A leucine, flanked by a glutamate and a lysine on one helix, lay at the centre of the site on ribosome-associated translation inhibitor RaiA from a Chlorobiota bacterium. A 91-residue minibinder faced it with helices 3 and 4 and the loop between them. All structures were computed, and every effect on binding was a computational prediction, not measured in an experiment.

Target sequence: MKFTITARHFKAWLELQDTLELKAIQFSKAHPHVTSTEVVLSEEHNKEVEFIVHVNHHVLNSKDSGHDFDKAIHAATDKMMAQLRKLREKQSDYRRM

Starting binder: LEELINRNLARLRALLKIMGRYDAKLQAAFDELEKGVRSGDSRRARRAARIILENGGDIAENSELYDALFDVAERLIRLLYERRARRARAQ

Folding the sequences together gives this model.
């Protein structure tokens, strides 16, 4: 699984990078066919996190912001996990039918 | 700080036992994670956490426990960096 961080106009510090790497692992465990996780970070007004996850022929994205990156990451992660679970459930149901 | 670290290590161990995944490999990784967190060794802790998270379960089997496992591991990495920051300020 490929993992990329793009921090717009700043440099992401080591703790932030480590946290995001753990999230990439979480996404890849949520769905067996995750091929890449891209993270785009911005801190222009609020701290903003966007996850872009490739799953076979699907591209899923989630974005959120907050007063700090921890809050933005948590919210964006919840959105991405919900999408990954729905996609995995649909594929499982289709196979059963 | 130490209380929070102890609490989260205990929770992580409990989660691994509940999930039926606390075998020799994960026991060793847990010990390495504890050593890394207590010493402020982020590389050691991150390596150990990756082993635990990659081998700790499948979301289809136990989604709530799976999510909790990741949350606790993340908390421990955050506490590691807080410890490093406090030590840097004390010097």
């Amino acid at each position: 699984m490929k993992f990329t961080i793009t921090a717009r106009h700043f440099k992401a510090w080591l703790e932030l990078q480590d946290t995001l790497e753990l999230k990439a692992i979480q996404f890849s465990k949520a769905h067996p066919h995750v091929t890449s996780t891209e993270v785009v970070l911005s801190e222009e007004h609020n701290k903003e996190v966007e996850f872009i996850v490739h799953v076979n022929h699907h591209v899923l994205n989630s974005k959120d912001s907050g007063h700090d990156f921890d809050k933005a990451i948590h919210a964006a992660t919840d959105k991405m996990m919900a999408q990954l679970r729905k996609l995995r459930e649909k594929q499982s149901d289709y196979r059963r039918m | 700080l130490e209380e929070l670290i102890n609490r989260n290590l205990a929770r992580l161990r409990a989660l691994l036992k509940i999930m039926g995944r606390y075998d020799a490999k994960l026991q060793a990784a847990f010990d390495e994670l504890e050593k890394g967190v207590r010493s402020g060794d982020s590389r050691r802790a991150r390596r150990a956490a990756r082993i635990i998270l990659e081998n700790g379960g499948d979301i289809a089997e136990n989604s709530e426990l799976y999510d909790a496992l990741f949350d606790v591991a993340e908390r421990l990495i955050r506490l590691l960096y807080e410890r490093r920051a406090r030590r840097a300020r004390a010097q």

Each trial mutated the template, meaning the best binder so far. Residues belong to the binder unless assigned to the target.

Trial 1 applied p.Ile59Leu + p.Ala60Glu + p.Glu74Trp. In the loop, Ile59 rested on target Ala30 and Ala60 grazed target Arg88; on helix 4, Glu74 met target Thr19 and formed a salt bridge with target Lys23. The variant ranked worse and was dropped. It had no reliable pose, and the cost could not be assigned to any one mutation.

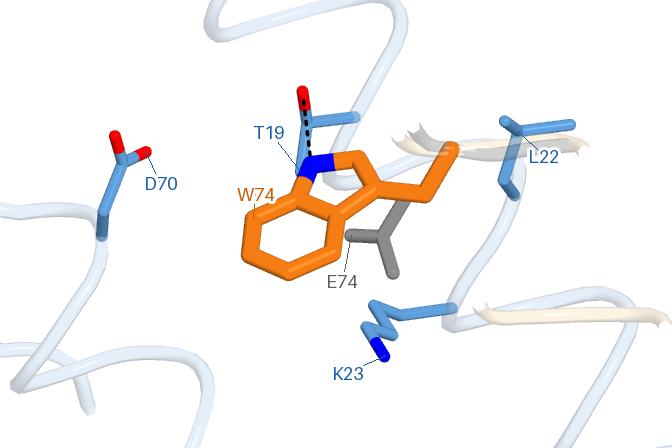
The p.Glu74Trp mutation, with the old side chain gray, the new one orange, and target Thr19, Leu22, Lys23 and Asp70 blue. Here and below, any dashes link polar atoms that lie close in one sampled model; the discussion ignores those that don't recur across predictions.

Trial 2, p.Phe70Val, shrank a helix 4 residue that lay against target Ile25 and Gln26. Computed binding went up, and the variant became the template. Val70 still touched target Gln26, now joined by Tyr66, and Leu53 reached target Leu22. Arg46 lost its salt bridge to target Glu21, and Glu74 left target Thr19. Removing the bulky ring may have let neighbouring side chains settle closer.

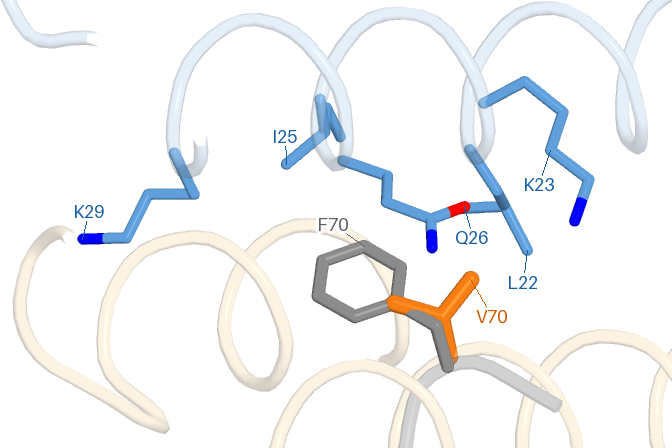
The p.Phe70Val mutation beside target Leu22, Ile25 and Gln26.

Trial 3 combined p.Glu54Asn + p.Glu74His + p.Arg78Phe. Glu54, on helix 3, contacted target Ile25 and made a backbone hydrogen bond with target Lys29. Glu74 lay across target Leu22 and paired with target Lys23, while Arg78 brushed target Glu15 and Asp70. The variant ranked far worse. It could not be placed with confidence, so the cause remained open.

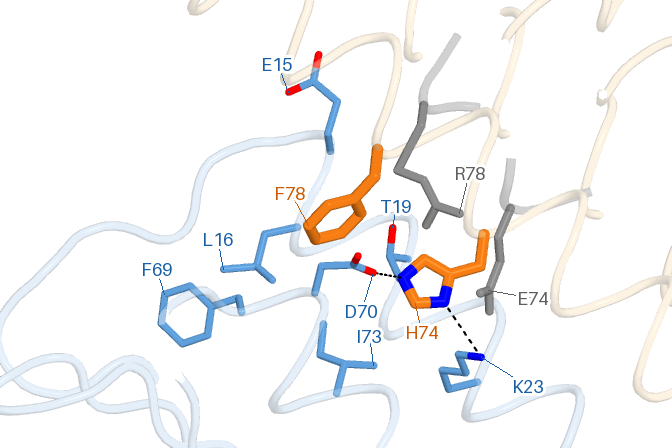
The p.Glu74His + p.Arg78Phe mutations near target Glu15, Thr19, Lys23 and Asp70.

In trial 4, p.Arg50Glu + p.Asp58Gly + p.Ile77Thr changed a helix 3 arginine that bridged to target Glu21 and touched target Ile25. Loop residue Asp58 skimmed target Lys29, as Ile77 on helix 4 did target Asp18 and Leu22. Computed binding fell sharply. No dependable pose emerged, though repulsion between Glu50 and target Glu21 was a plausible contributor.

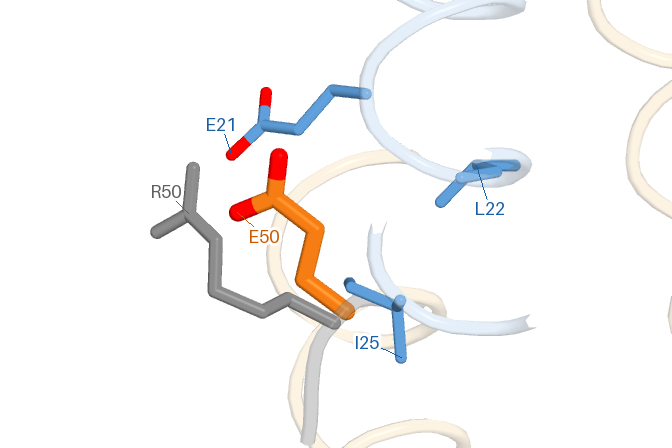
The p.Arg50Glu mutation, laid onto the earlier design's pose, with target Glu21, Leu22 and Ile25.

Trial 5 introduced p.Asn62Asp at a loop position with no lasting target contact. It outperformed the template in silico and was kept. Asp62 also made no stable contact, but Glu74 gained a hydrogen bond to target His74. Any effect was presumably indirect.

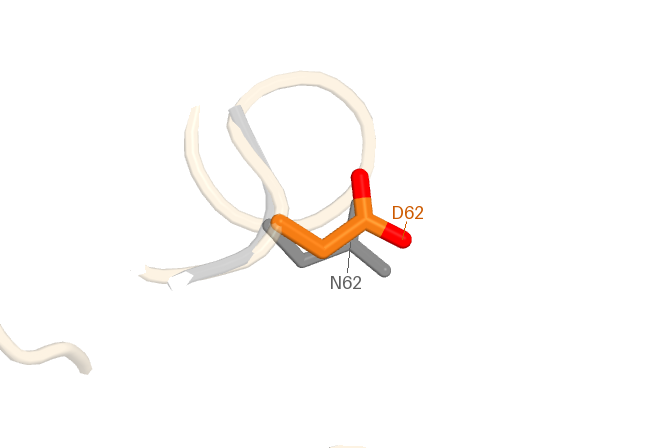
The p.Asn62Asp mutation, with no target residue close enough to draw.

Trial 6 made p.Ser42Thr + p.Leu80Ala + p.Glu82Ala. Ser42, on helix 3, just reached target Asp18, and the two helix 4 residues had no steady partner. The variant ranked better, and all three mutations were carried forward. None of the new residues held a target contact, and the bond from Glu74 to target His74 disappeared, so the contacts did not explain the gain.

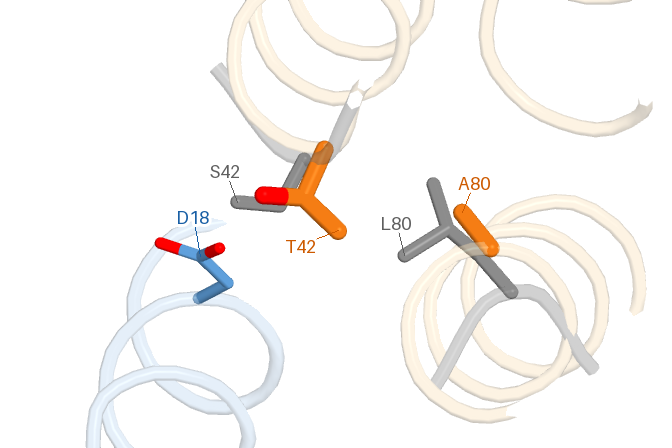
The p.Ser42Thr + p.Leu80Ala mutations with target Asp18.

Trial 7 tested p.Arg50Ala + p.Val70Lys + p.Tyr81His. Arg50 engaged target Glu21 and Ile25, and Val70 touched target Gln26. Tyr81, on helix 4, covered target Leu14, Glu15 and Asp18, hydrogen bonding to the aspartate. The set was predicted to impair binding severely. No trustworthy pose remained, perhaps because three separate patches had been disturbed at once.

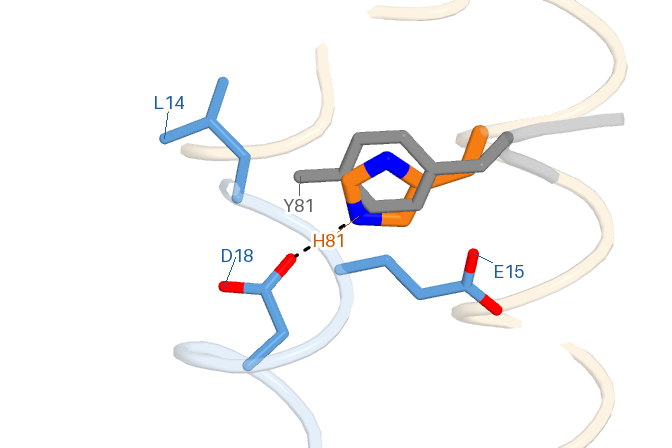
The p.Tyr81His mutation beside target Leu14, Glu15 and Asp18.

Trial 8, p.Val70Thr, put a hydroxyl on the side chain facing target Gln26. Computed binding was essentially unchanged, and valine stayed. Thr70 preserved the contact, and Ala49 came against target Leu22. Both valine and threonine are small and beta-branched, which suggested that shape mattered more than polarity here.

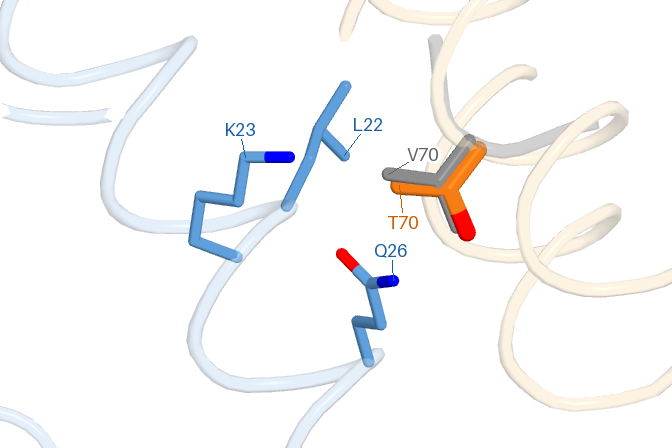
The p.Val70Thr mutation near target Leu22, Lys23 and Gln26.

Trial 9 brought together p.Arg46Lys + p.Leu53His + p.Tyr66Pro. On helix 3, Arg46 lay on target Asp18 and again paired with target Glu21, while Leu53 met target Leu22. Tyr66, on helix 4, rested on target Gln26 and Lys29. The variant underperformed heavily in silico and had no credible pose. Proline may have distorted the helix, and polar histidine may have suited the target leucine poorly.

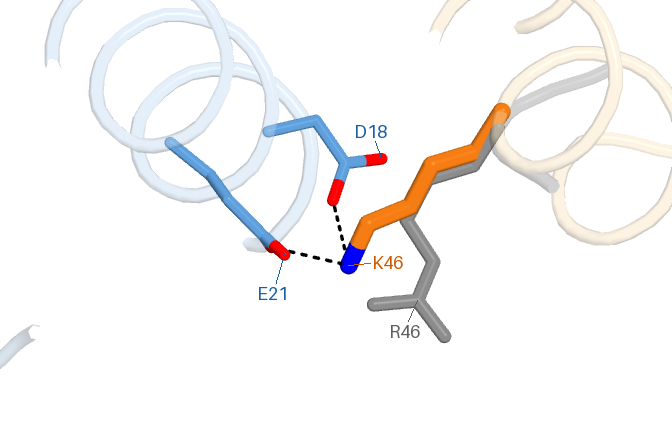
The p.Arg46Lys mutation with target Asp18 and Glu21.

In trial 10, p.Tyr81Arg alone replaced the ring covering target Leu14, Glu15 and Asp18. Computed binding dropped steeply, and the pose became uncertain. Although two of those target residues are acidic, a flexible positive side chain apparently could not replace tyrosine's flat surface and hydrogen bond.

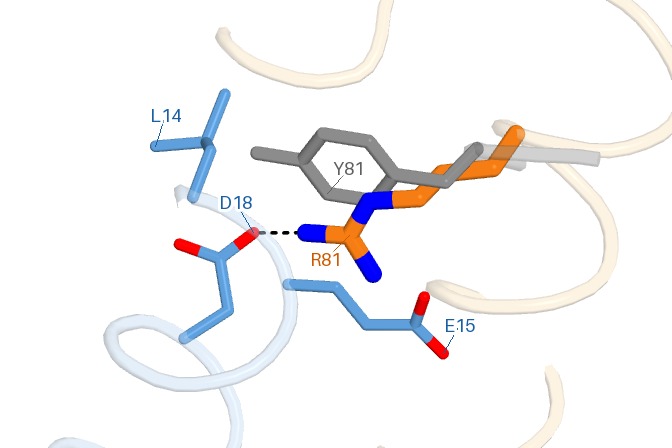
The p.Tyr81Arg mutation facing target Leu14, Glu15 and Asp18.

Trial 11, p.Glu74Gly + p.Arg78Asn + p.Tyr81Ser, shortened three helix 4 residues. Glu74 engaged target Leu22 and Lys23, Arg78 grazed target Glu15 and Asp70, and Tyr81 covered the patch around target Asp18. The variant ranked far worse. Only glancing contacts survived at these positions: Gly74 with target Leu22, Asn78 with target Glu15 and Thr19, and Ser81 with target Glu15. Salt bridges from Arg46 to target Glu21 and from Asp67 to target Arg85 also vanished, suggesting a wider loosening.

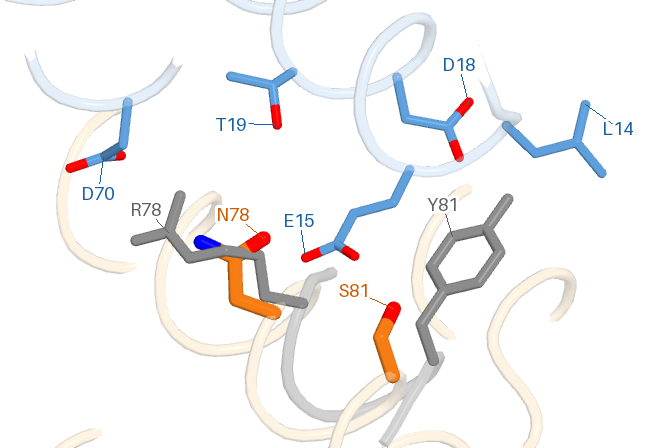
The p.Arg78Asn + p.Tyr81Ser mutations near target Leu14, Glu15, Asp18 and Thr19.

Trial 12 used p.Arg50Trp + p.Ala73Phe + p.Tyr81His. Arg50 spanned target Glu21 and Ile25, Ala73 on helix 4 lightly touched target Leu22, and Tyr81 bonded to target Asp18. Computed binding went down by a wide margin, leaving no reliable pose. Crowding by the two large rings, loss of the tyrosine, or both could have been responsible.

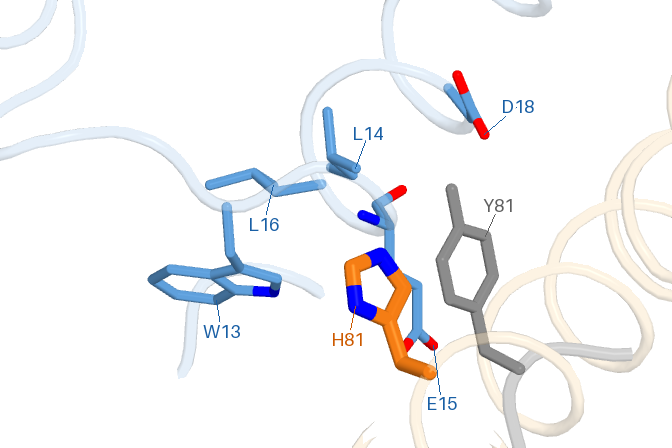
The p.Tyr81His mutation, laid onto the earlier design's pose, with target Leu14, Glu15 and Asp18.

Trial 13, p.Tyr66Lys, exchanged the ring lying on target Gln26 and Lys29. It was predicted to impair binding greatly. Lys66 hydrogen bonded to the backbone of target Lys29, but lost the packing and sat close to target Arg88. The new bond probably could not offset both the missing ring and the like charges.

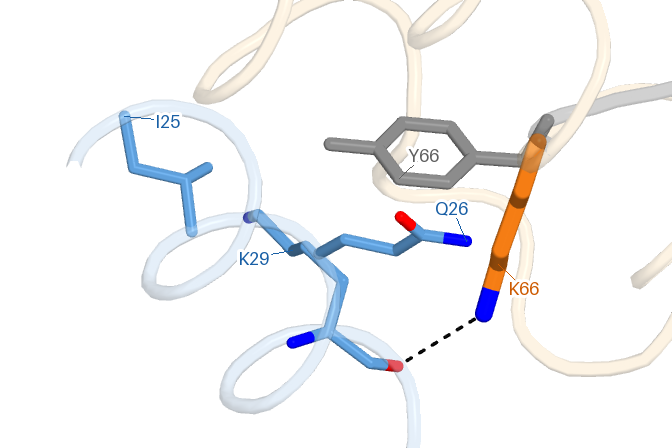
The p.Tyr66Lys mutation beside target Ile25, Gln26 and Lys29.

Trial 14 made p.Tyr81Asn at the position over target Leu14, Glu15 and Asp18. The variant ranked far worse and could not be placed reliably. Asparagine can form hydrogen bonds, but likely lacked the reach and surface to cover this patch.

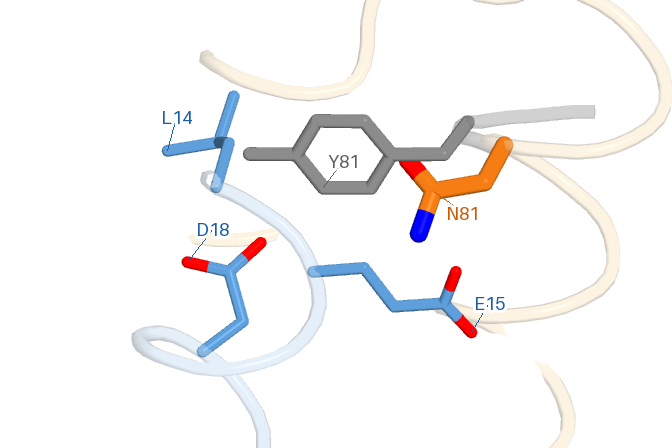
The p.Tyr81Asn mutation with target Leu14, Glu15 and Asp18.

In trial 15, p.Ala60Val enlarged a loop residue that by then had no consistent target contact. It ranked level with the template and was not kept. Val60 only brushed target Arg88, seemingly too lightly to matter.

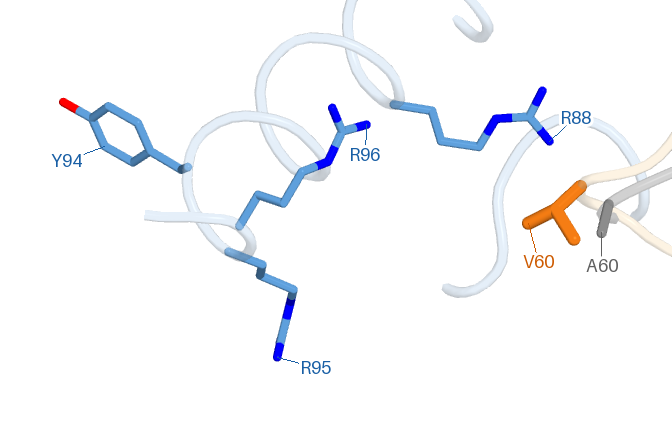
The p.Ala60Val mutation near target Arg88, Tyr94, Arg95 and Arg96.

Trial 16, p.Glu74Ser, trimmed the side chain that lay on target Leu22 and Lys23 and formed a salt bridge with the lysine. Computed binding held about steady, and glutamate remained. Ser74 kept only a faint contact with target Leu22, implying that the bridge added little, perhaps because water competes well for such charges.

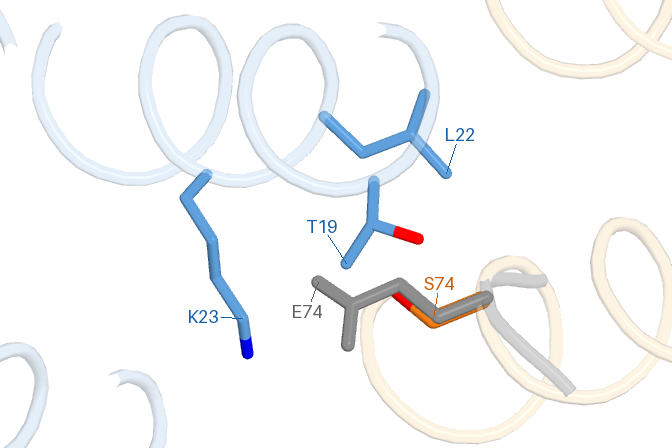
The p.Glu74Ser mutation facing target Thr19, Leu22 and Lys23.

Trial 17 applied p.Arg50Leu + p.Ile59Trp + p.Arg78Thr. Arg50 paired with target Glu21 and touched target Ile25, Ile59 now rested on target Lys29, His31 and Pro32, and Arg78 skimmed target Glu15 and Asp70. The set was predicted to improve binding and became the template. Leu50 lay against target Glu21 and Ile25 without the salt bridge, Trp59 held no steady contact, and Thr78 hydrogen bonded to target Glu15. Nonpolar packing or the new bond may have helped, but no mutation was tested alone.

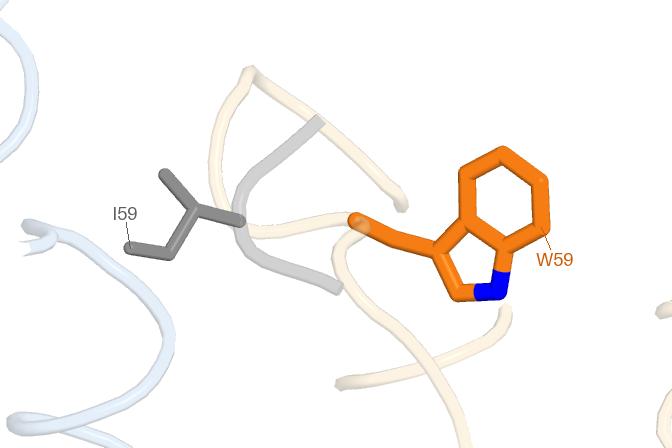
The p.Ile59Trp mutation, with the old binder laid onto the new pose and no target residue close enough to draw.

Trial 18 combined p.Ala60Leu + p.Tyr66Lys + p.Tyr81Phe. Ala60 grazed target Arg88, Tyr66 lay on target Gln26 and Lys29, and Tyr81 still covered and bonded to target Asp18. The variant underperformed badly in silico, without a dependable pose. Because p.Tyr66Lys had been costly alone, this did not establish whether position 81 needed its hydroxyl.

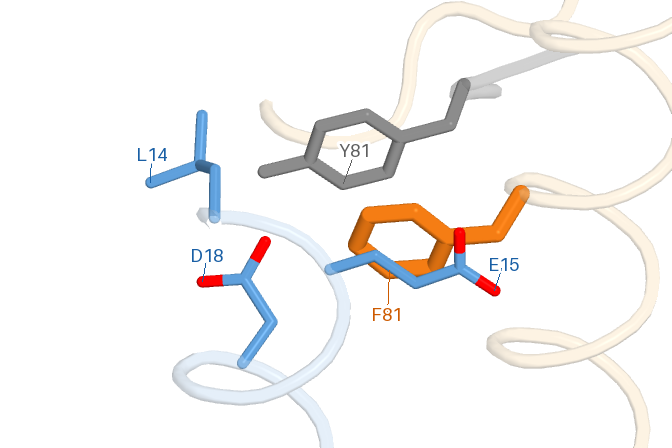
The p.Tyr81Phe mutation beside target Leu14, Glu15 and Asp18.

Trial 19 tested p.Tyr66Glu + p.Glu74Gln + p.Thr78Arg. Tyr66 contacted target Gln26 and Lys29, Glu74 engaged target Leu22, Lys23 and His74, and Thr78 bonded to target Glu15. The variant ranked worse and was set aside. Glu66 scarcely reached target Lys29, while Gln74 met target Thr19 and hydrogen bonded to target Lys23. Arg78 bridged to target Asp70, and Gly57 gained a backbone hydrogen bond with target Lys29. These polar additions may not have repaid the lost ring packing and earlier bonds.

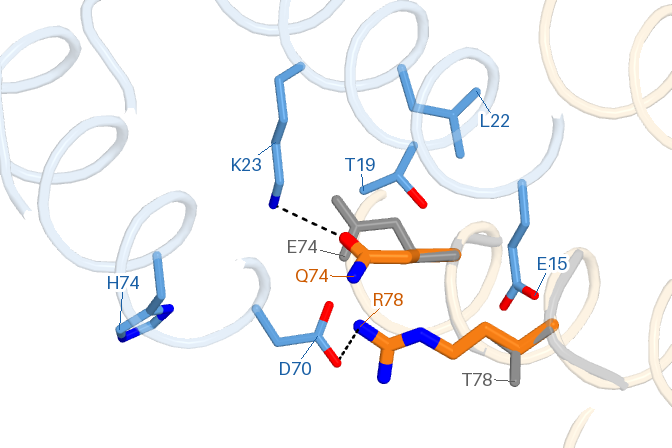
The p.Glu74Gln + p.Thr78Arg mutations near target Glu15, Thr19, Lys23, Asp70 and His74.

The best design came from trial 17 and ranked far better than the start, with a confidently predicted interface. It carried p.Ser42Thr + p.Arg50Leu + p.Ile59Trp + p.Asn62Asp + p.Phe70Val + p.Arg78Thr + p.Leu80Ala + p.Glu82Ala.

Final binder: LEELINRNLARLRALLKIMGRYDAKLQAAFDELEKGVRSGDTRRARRAALIILENGGDWAEDSELYDALVDVAERLITLAYARRARRARAQ

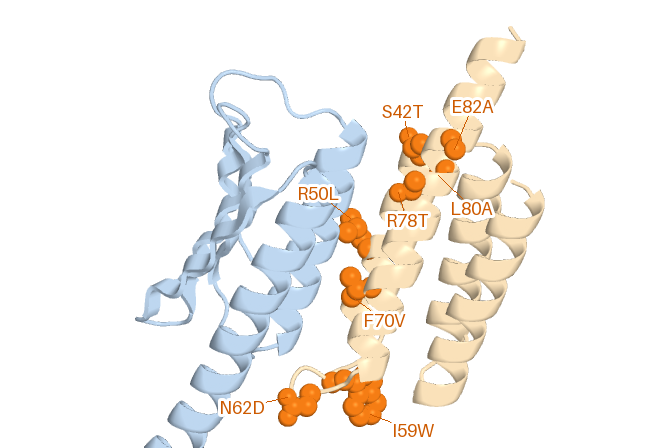
The final complex, with the target pale blue, the binder pale orange and side chains that differ from the start as orange spheres.

The predictions favored a tyrosine at each end of the site: Tyr81 over target Leu14, Glu15 and Asp18, and Tyr66 over target Gln26 and Lys29. Between them, position 70 did best with a small branched residue, valine or threonine. The best model also set Leu50 and Leu53 against the nonpolar strip of target Leu22 and Ile25, with polar contacts from Arg46 to target Asp18 and Glu21, Asp67 to target Gln26, Asp71 to target Lys23 and Thr78 to target Glu15, though none was tested individually. The salt bridges from positions 50 and 74 appeared dispensable. The clearest things to avoid were arginine or asparagine at 81, lysine at 66 and phenylalanine at 70; glutamate at 50 and proline at 66 were suspect, but appeared only alongside other mutations.